The target is a polymerase beta nucleotidyltransferase domain-containing protein from Campylobacterales.

Target sequence: MIGLSDSELQTLRDVFARFPDISEVILFGSRARGTHRPSSDVDLALKGENLSIDTLAKLRYILEEETNLPYFFDVVIYDRVENEALKREIDGGEKI

Starting binder: MSLEERLRERADELLERLLEYVGDKEEGERLKKLLSWENAPPEMLIAYVRTYYPQGFYKSEDAEARNRLSKALREFLVALEEVKAAQ

Co-folded model of the target and the binder:
């Protein structure tokens, strides 16, 4: 459905585990809706306490430079999302 | 000027444009220390810029600052590709 293999999902979970401030990650966007193309961005929303710009930047760096995942990642902090339509989309996303 | 020296020049410019875009003195000083050429690889600088711009934490109301940052990022990416192609 979301276009990520079990191996790719495990890679993501291993990366998220390195950030103790992240309590939950939601996949949303076209992959959660099932409308994505194989090369579509991976849209992630982070939930947790004390999440910062440094968290986002380091996570982006690791995903793009240290893994072999062939995707671009768009990452947001859920509690900082002000657009209500986007927040509802994330609420309907898939917990990974 | 060597490709490496050109890349450094573009990195310094990109960081300066990021500091201008952020527009916060305390955060700017923190970022300068964190992302200077001596302290961070080029890809880390890119990761930070993309986290702020265009839809990051500190959205600048200044269209000129946005344009300067966008240009600096494009030029840095070109310079980085030139270094990688020469390796």
């Amino acid at each position: 459905m979301i276009g990520l293999s079990d191996s790719e999902l495990q890679t993501l979970r291993d990366v998220f585990a390195r950030f103790p401030d992240i309590s939950e990650v939601i996949l949303f966007g076209s992959r959660a809706r099932g409308t994505h193309r194989p090369s579509s961005d991976v849209d992630l929303a982070l939930k947790g306490e004390n999440l910062s710009i440094d968290t986002l930047a380091k996570l982006r760096y690791i995903l793009e430079e240290e893994t072999n995942l062939p995707y671009f990642f768009d990452v947001v902090i859920y509690d900082r999302v002000e657009n209500e339509a986007l927040k509802r989309e994330i609420d309907g996303g898939e917990k990974i | 000027m060597s490709l490496e020296e050109r890349l450094r020049e573009r990195a310094d410019e990109l960081l300066e444009r990021l500091l201008e875009y952020v527009g916060d003195k305390e955060e700017g000083e923190r970022l300068k220390k964190l992302l200077s050429w001596e302290n961070a690889p080029p890809e880390m600088l890119i990761a930070y810029v993309r986290t702020y711009y265009p839809q990051g934490f500190y959205k600048s109301e200044d269209a000129e600052a946005r344009n300067r940052l966008s240009k600096a990022l494009r030029e840095f990416l070109v310079a980085l590709e030139e270094v990688k192609a020469a390796q």

Every structure and outcome here reflects a computational prediction of the interface, not a lab measurement.

The first candidate puts L34K/A47W into the binder. All told, it is predicted to bind much more weakly than the start. Binder A47 lay against target Y61 and L34 only grazed target D54, while the variant has no reliable pose. Tryptophan may be too bulky at 47, though the new lysine could also be responsible.

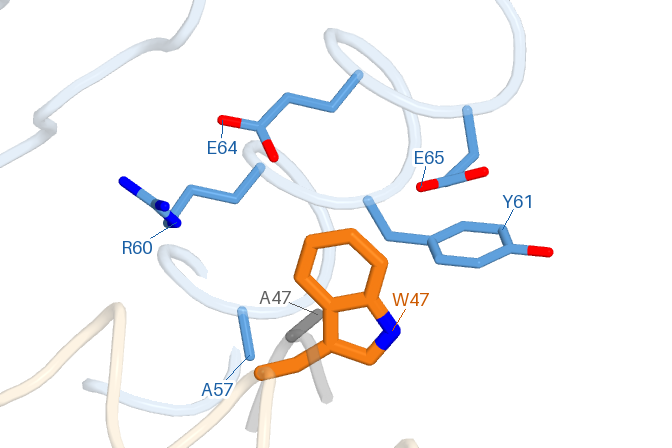
A47W near target R60, Y61 and E65, with the old side chain gray, the new one orange and target residues blue. Each close-up shows one of several predicted models, with close polar atoms joined by dashes; only those that persist from model to model count as bonds in the text.

E27R/P41S/Y52D makes predicted binding far weaker than the start. Binder P41 and Y52 rested on target Y61 and I53 respectively, and E27 hardly reached I53. The variant cannot be placed with confidence, plausibly because two nonpolar contacts turn polar.

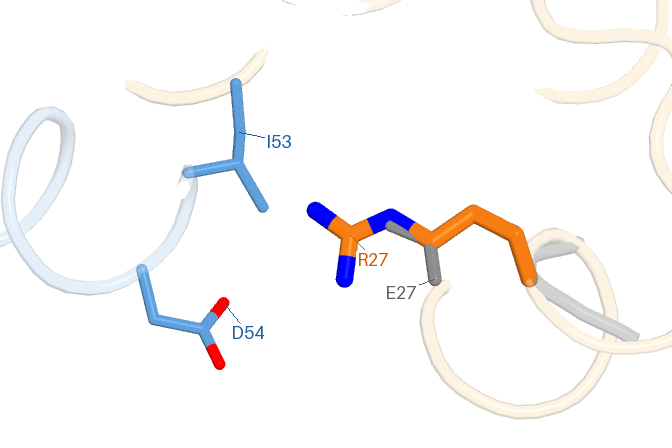
E27R near target I53 and D54, with the variant laid onto the earlier pose.

For E43G/A47S/L80Y/E82A, predicted affinity rises over the start. Glycine at 43 removes a negative charge beside target E65, and binder Y80 hydrogen bonds to that glutamate, where leucine had no lasting contact. S47 keeps alanine's contact with target Y61, bonds to its backbone and also reaches target A57 and R60. Position 82 stays off the interface. Less repulsion and new hydrogen bonds probably share the credit, and all four substitutions carry forward.

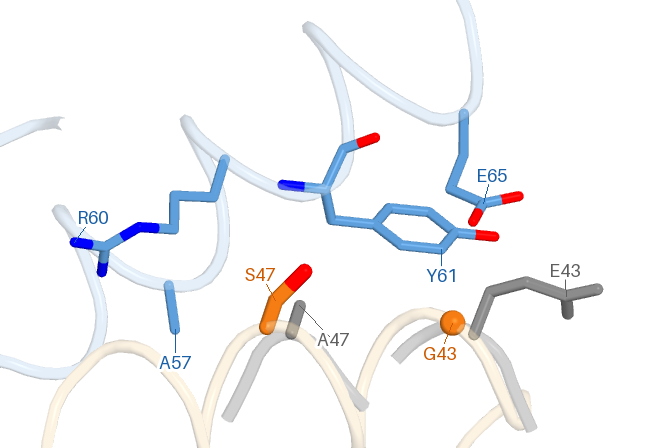
A47S and E43G beside target A57, R60, Y61 and E65.

Modelled binding for M44S/F57E seems much weaker than for the best design so far. Binder M44 covered target Y61, and F57 lay across target S52, I53, I77 and R80. No dependable pose emerges, so the loss of hydrophobic packing is only a likely explanation.

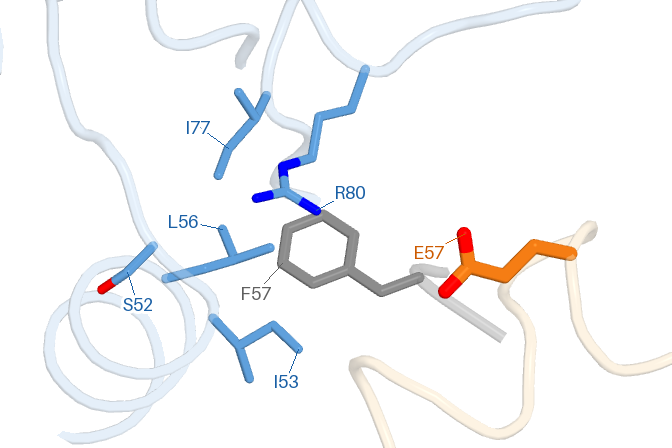
F57E near target I53, I77 and R80, with the variant laid onto the earlier pose.

All told, T51V/K59G is expected to bind about as well as the best design so far. Valine adds target A57 to threonine's contacts with I53 and L56, and position 59 has no steady partner either way. Nearby packing reshuffles and binder R50 loses a salt bridge to target E64, so gains and losses may cancel. The candidate is set aside.

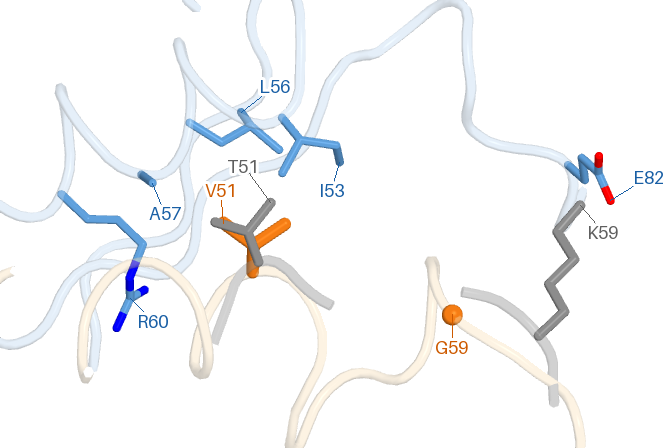
T51V and K59G with target I53, L56, A57 and E82.

T51V/Y52L/P54L makes predicted binding stronger. V51 again adds target A57, L52 takes over tyrosine's contact with target I53, and position 54 remains unengaged. Binder M44 picks up target K58, Q55 bonds to the backbone of target V75, and S47 moves its backbone bond from target Y61 to A57. T51V brought no gain alongside K59G, which hints that the other two substitutions matter here. All three are kept.

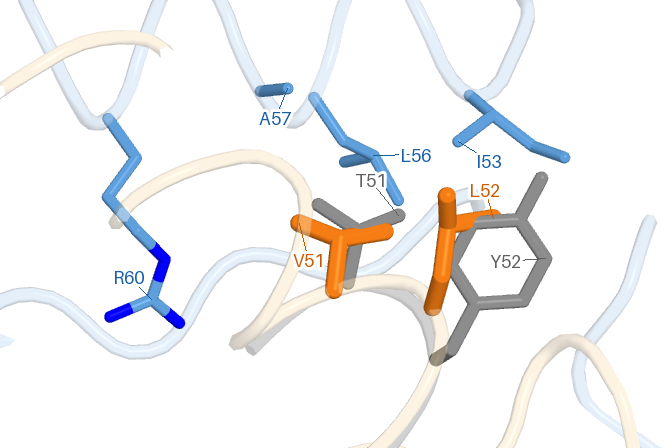
T51V and Y52L beside target I53, L56, A57 and R60.

For S47V/L52F, computed affinity falls sharply relative to the best design so far. Valine still sits against target A57 and Y61, but lacks the hydroxyl that bonded to the A57 backbone. F52 touches target I53 just as leucine did. The missing hydrogen bond is the visible suspect, although added bulk at either position could contribute.

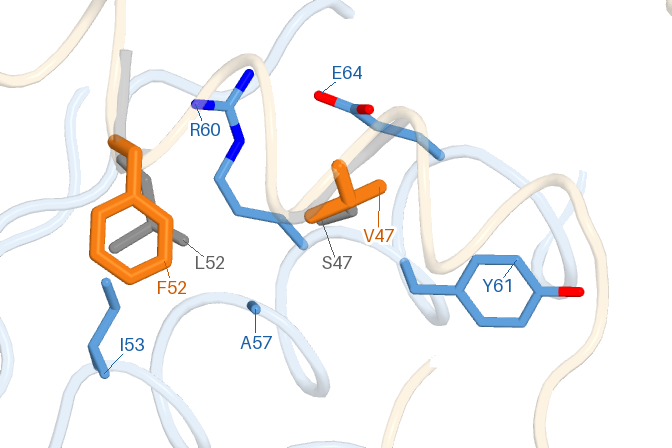
S47V and L52F with target I53, A57, R60 and Y61.

Predicted binding strength for E16D/F57S is higher than for the best design so far. Position 16 is away from the interface, and serine gives up phenylalanine's packing on target I53 and R80, only brushing the latter. Meanwhile, binder S47 trades its bond to target A57 for bonds to R60 and the Y61 backbone. Removing the ring may let the binder settle differently. Both substitutions carry forward.

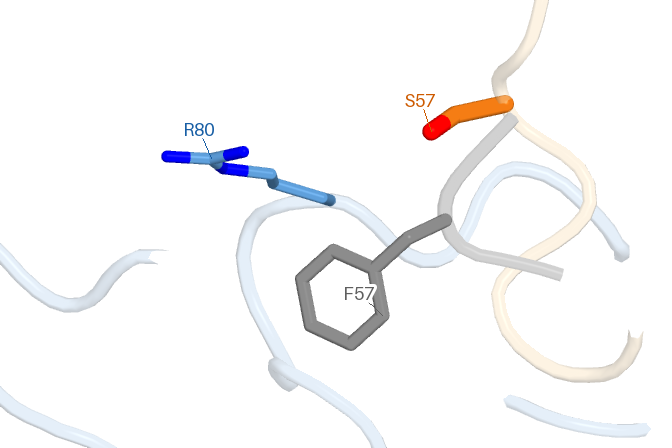
F57S near target R80, with the old binder laid onto the new pose.

Overall, V51L/Q55W is modelled as binding more weakly. Binder Q55 lay against target I53, V76 and I77 and bonded to the I77 backbone, whereas tryptophan rests only on target D74. L51 adds target A57, but that apparently cannot make up for an amide suited to an exposed strand backbone.

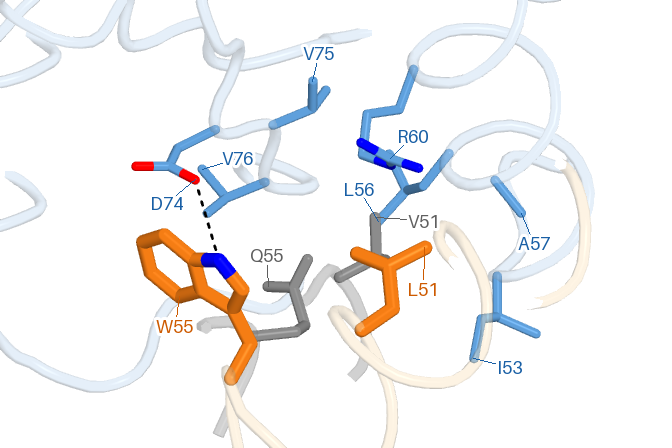
V51L and Q55W with target I53, L56, A57, D74 and V76.

L19V/L54A strengthens predicted binding. Position 19 has no steady target contact before or after. Binder L54 had come to rest on target D74, and alanine merely skims that strand. Elsewhere, M44 gains target A57 and K58, and Y80 packs against target E65. A smaller residue at 54 may allow closer seating, though an internal effect of V19 is possible. This becomes the best design so far.

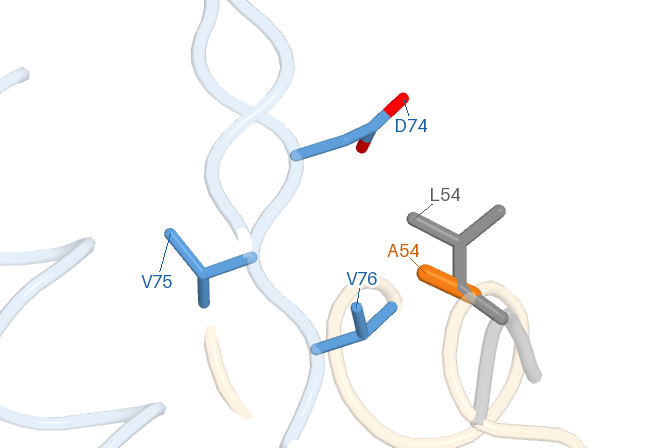
L54A beside target D74, V75 and V76.

For P41R/G43A/R50Y/Q55E, expected affinity drops steeply. With no trustworthy pose, only the old contacts offer clues: binder P41 on target Y61, G43 just reaching Y61 and E65, R50 in a salt bridge with target D74, and Q55 bonded to the target I77 backbone. Removing a positive charge and adding a negative one near the strand bearing D74 is plausibly costly.

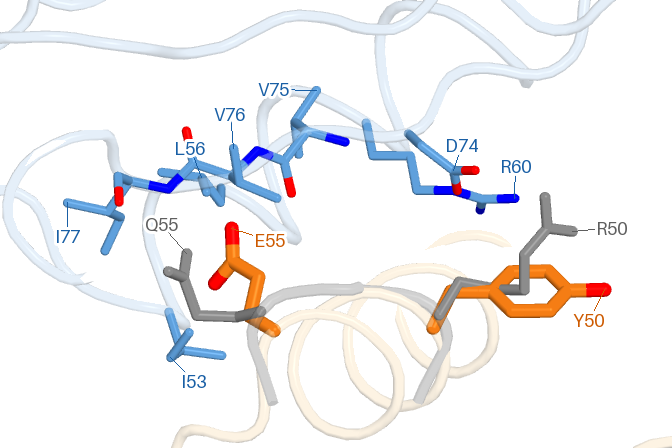
R50Y and Q55E near target R60, D74 and I77, with the variant laid onto the earlier pose.

Computed binding strength for R30E/A54I/S57L/K84L seems far lower than for the best design so far. Binder R30 and K84 formed salt bridges with target D54 and E65 respectively, and neither replacement holds a contact. L57 swaps the hydrogen bond serine had developed with target R80 for packing on target I53, while I54 finds no partner. The lost polar pairings probably outweigh that packing.

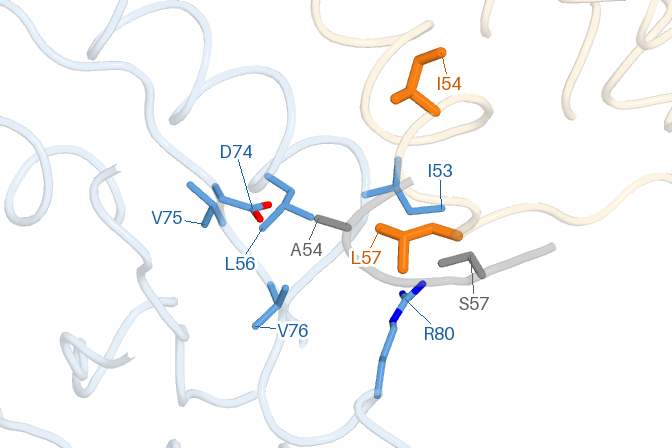
S57L and A54I with target I53, D74, V76 and R80.

All told, P41M/G43F/S47Q/R50F is predicted to bind much more weakly. Binder P41, G43 and S47 are compact residues around target Y61, and enlarging them together probably crowds it. Phenylalanine also cannot reproduce the salt bridge from R50 to target D74. There is no reliable pose to check either idea against.

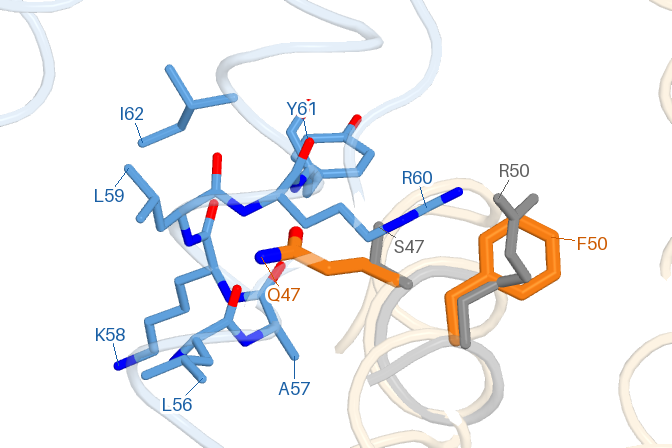
R50F and S47Q near target A57, R60 and Y61, with the variant laid onto the earlier pose.

L52K/A54E/Q55M/Y80M makes modelled binding far weaker. K52 still touches target I53, and E54 gains a salt bridge to target R60. However, M55 lies on target I53 and R80 without glutamine's bond to the I77 backbone, and M80 loses tyrosine's hold on target E65. The new charge pair seems a poor exchange for those hydrogen bonds.

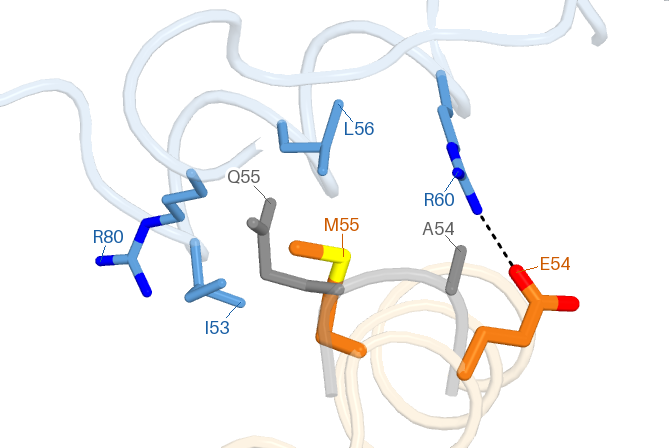
Q55M and A54E near target I53, R60 and R80, with the old binder laid onto the new pose.

For S47Q/Y48F/Y80A/K84Y, predicted affinity falls a long way. Q47 bonds to target R60 and E64 but drops serine's bond to the Y61 backbone. F48 lacks the hydroxyl that engaged target D54, and neither A80 nor Y84 holds target E65. Binder R50 also switches from target D74 to E64. Weakening the grip on all these acidic residues is a likely cause.

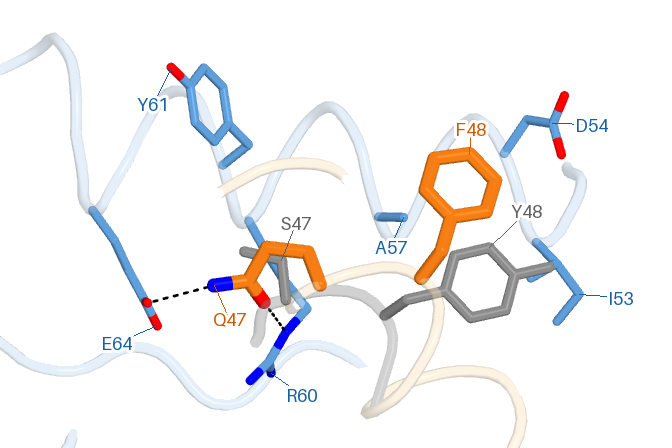
S47Q and Y48F with target D54, R60, Y61 and E64.

Expected binding for Y48Q/Q55H/Y80F is much weaker than for the best design so far. The replaced residues hydrogen bonded to target D54, the I77 backbone and E65, in that order. The variant's placement is uncertain, but losing the ring at 48, the amide at 55 and the hydroxyl at 80 could each matter.

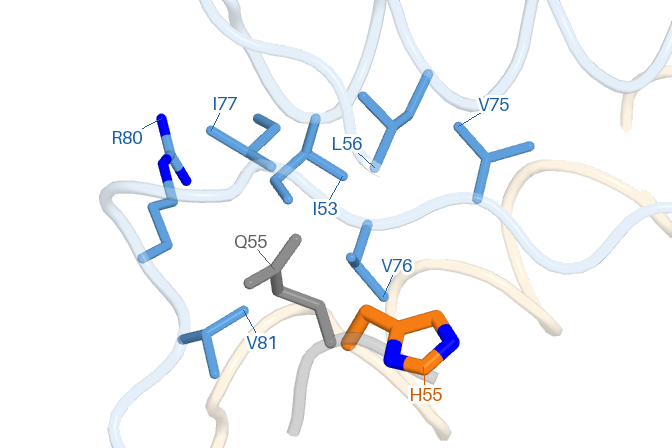
Q55H near target I53, V76 and I77.

Taken together, M44I/S57R/K84D is computed to bind far more weakly. Methionine spanned target A57, K58 and Y61, while the shorter, branched isoleucine reaches only Y61. R57 loses serine's bond to target R80 and scarcely meets target D74. D84 gives up the salt bridge to target E65, and binder Y80 loses its hydrogen bond there too, so the damage is probably spread across several sites.

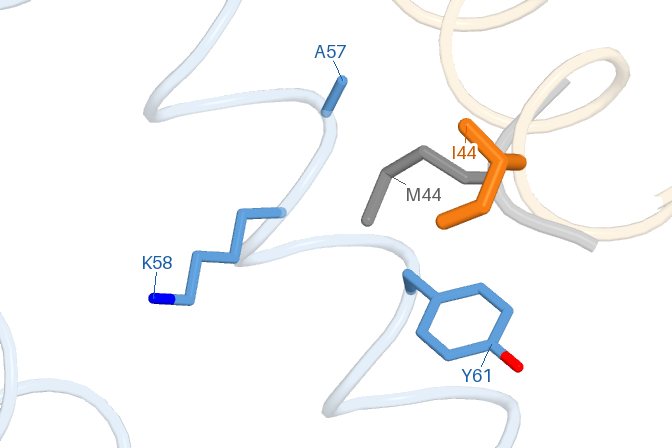
M44I beside target A57, K58 and Y61.

I46D/R50Y/S57E makes predicted binding weaker. Binder I46 only grazed target R60, but aspartate puts a negative charge near target E65. Y50 still lies on target R60 and replaces the D74 salt bridge with a hydrogen bond, while E57 leaves target R80 for I53 and L56. A more negative binder face probably suits these target acids less well.

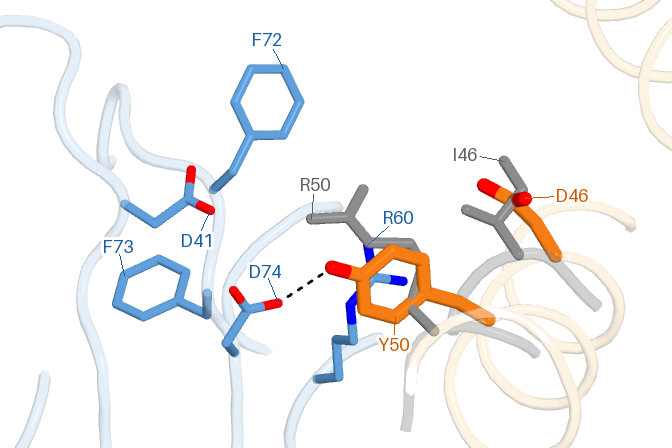
R50Y and I46D with target D41, R60 and D74.

The best design overall is the candidate that added L19V/L54A, and it is predicted to bind far more strongly than the start, with a confidently modelled interface. In full, it carries E16D/L19V/E43G/A47S/T51V/Y52L/P54A/F57S/L80Y/E82A.

Final binder: MSLEERLRERADELLDRLVEYVGDKEEGERLKKLLSWENAPPGMLISYVRVLYAQGSYKSEDAEARNRLSKALREFLVAYEAVKAAQ

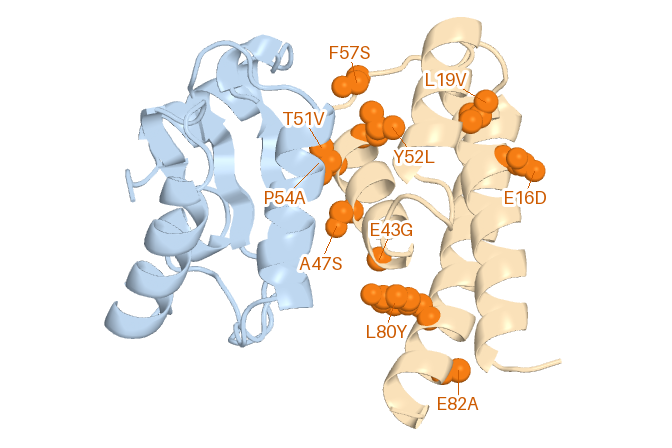
The final complex, with the target pale blue, the binder pale orange and side chains that differ from the start as orange spheres.

The predictions favor a binder whose third helix lays moderately sized nonpolar residues along the target helix running through I53 and Y61. Binder V51 and L52 cover target I53, M44 spans target A57, K58 and Y61, and P41 in the preceding loop also meets Y61. Small residues are favored at binder positions 43, 47, 54 and 57, with S47 bonding to target R60 and the Y61 backbone, and S57 to target R80.

Around that core, they favor positive charges and hydrogen bond donors: binder R30 and Y48 for target D54, R50 for target D74, Y80 and K84 for target E65, and Q55 for the target I77 backbone. They disfavor bulk at 47, acidic residues near target E65, and trading those polar partners for hydrophobic ones. Because every candidate combines substitutions, each single-position preference remains an inference.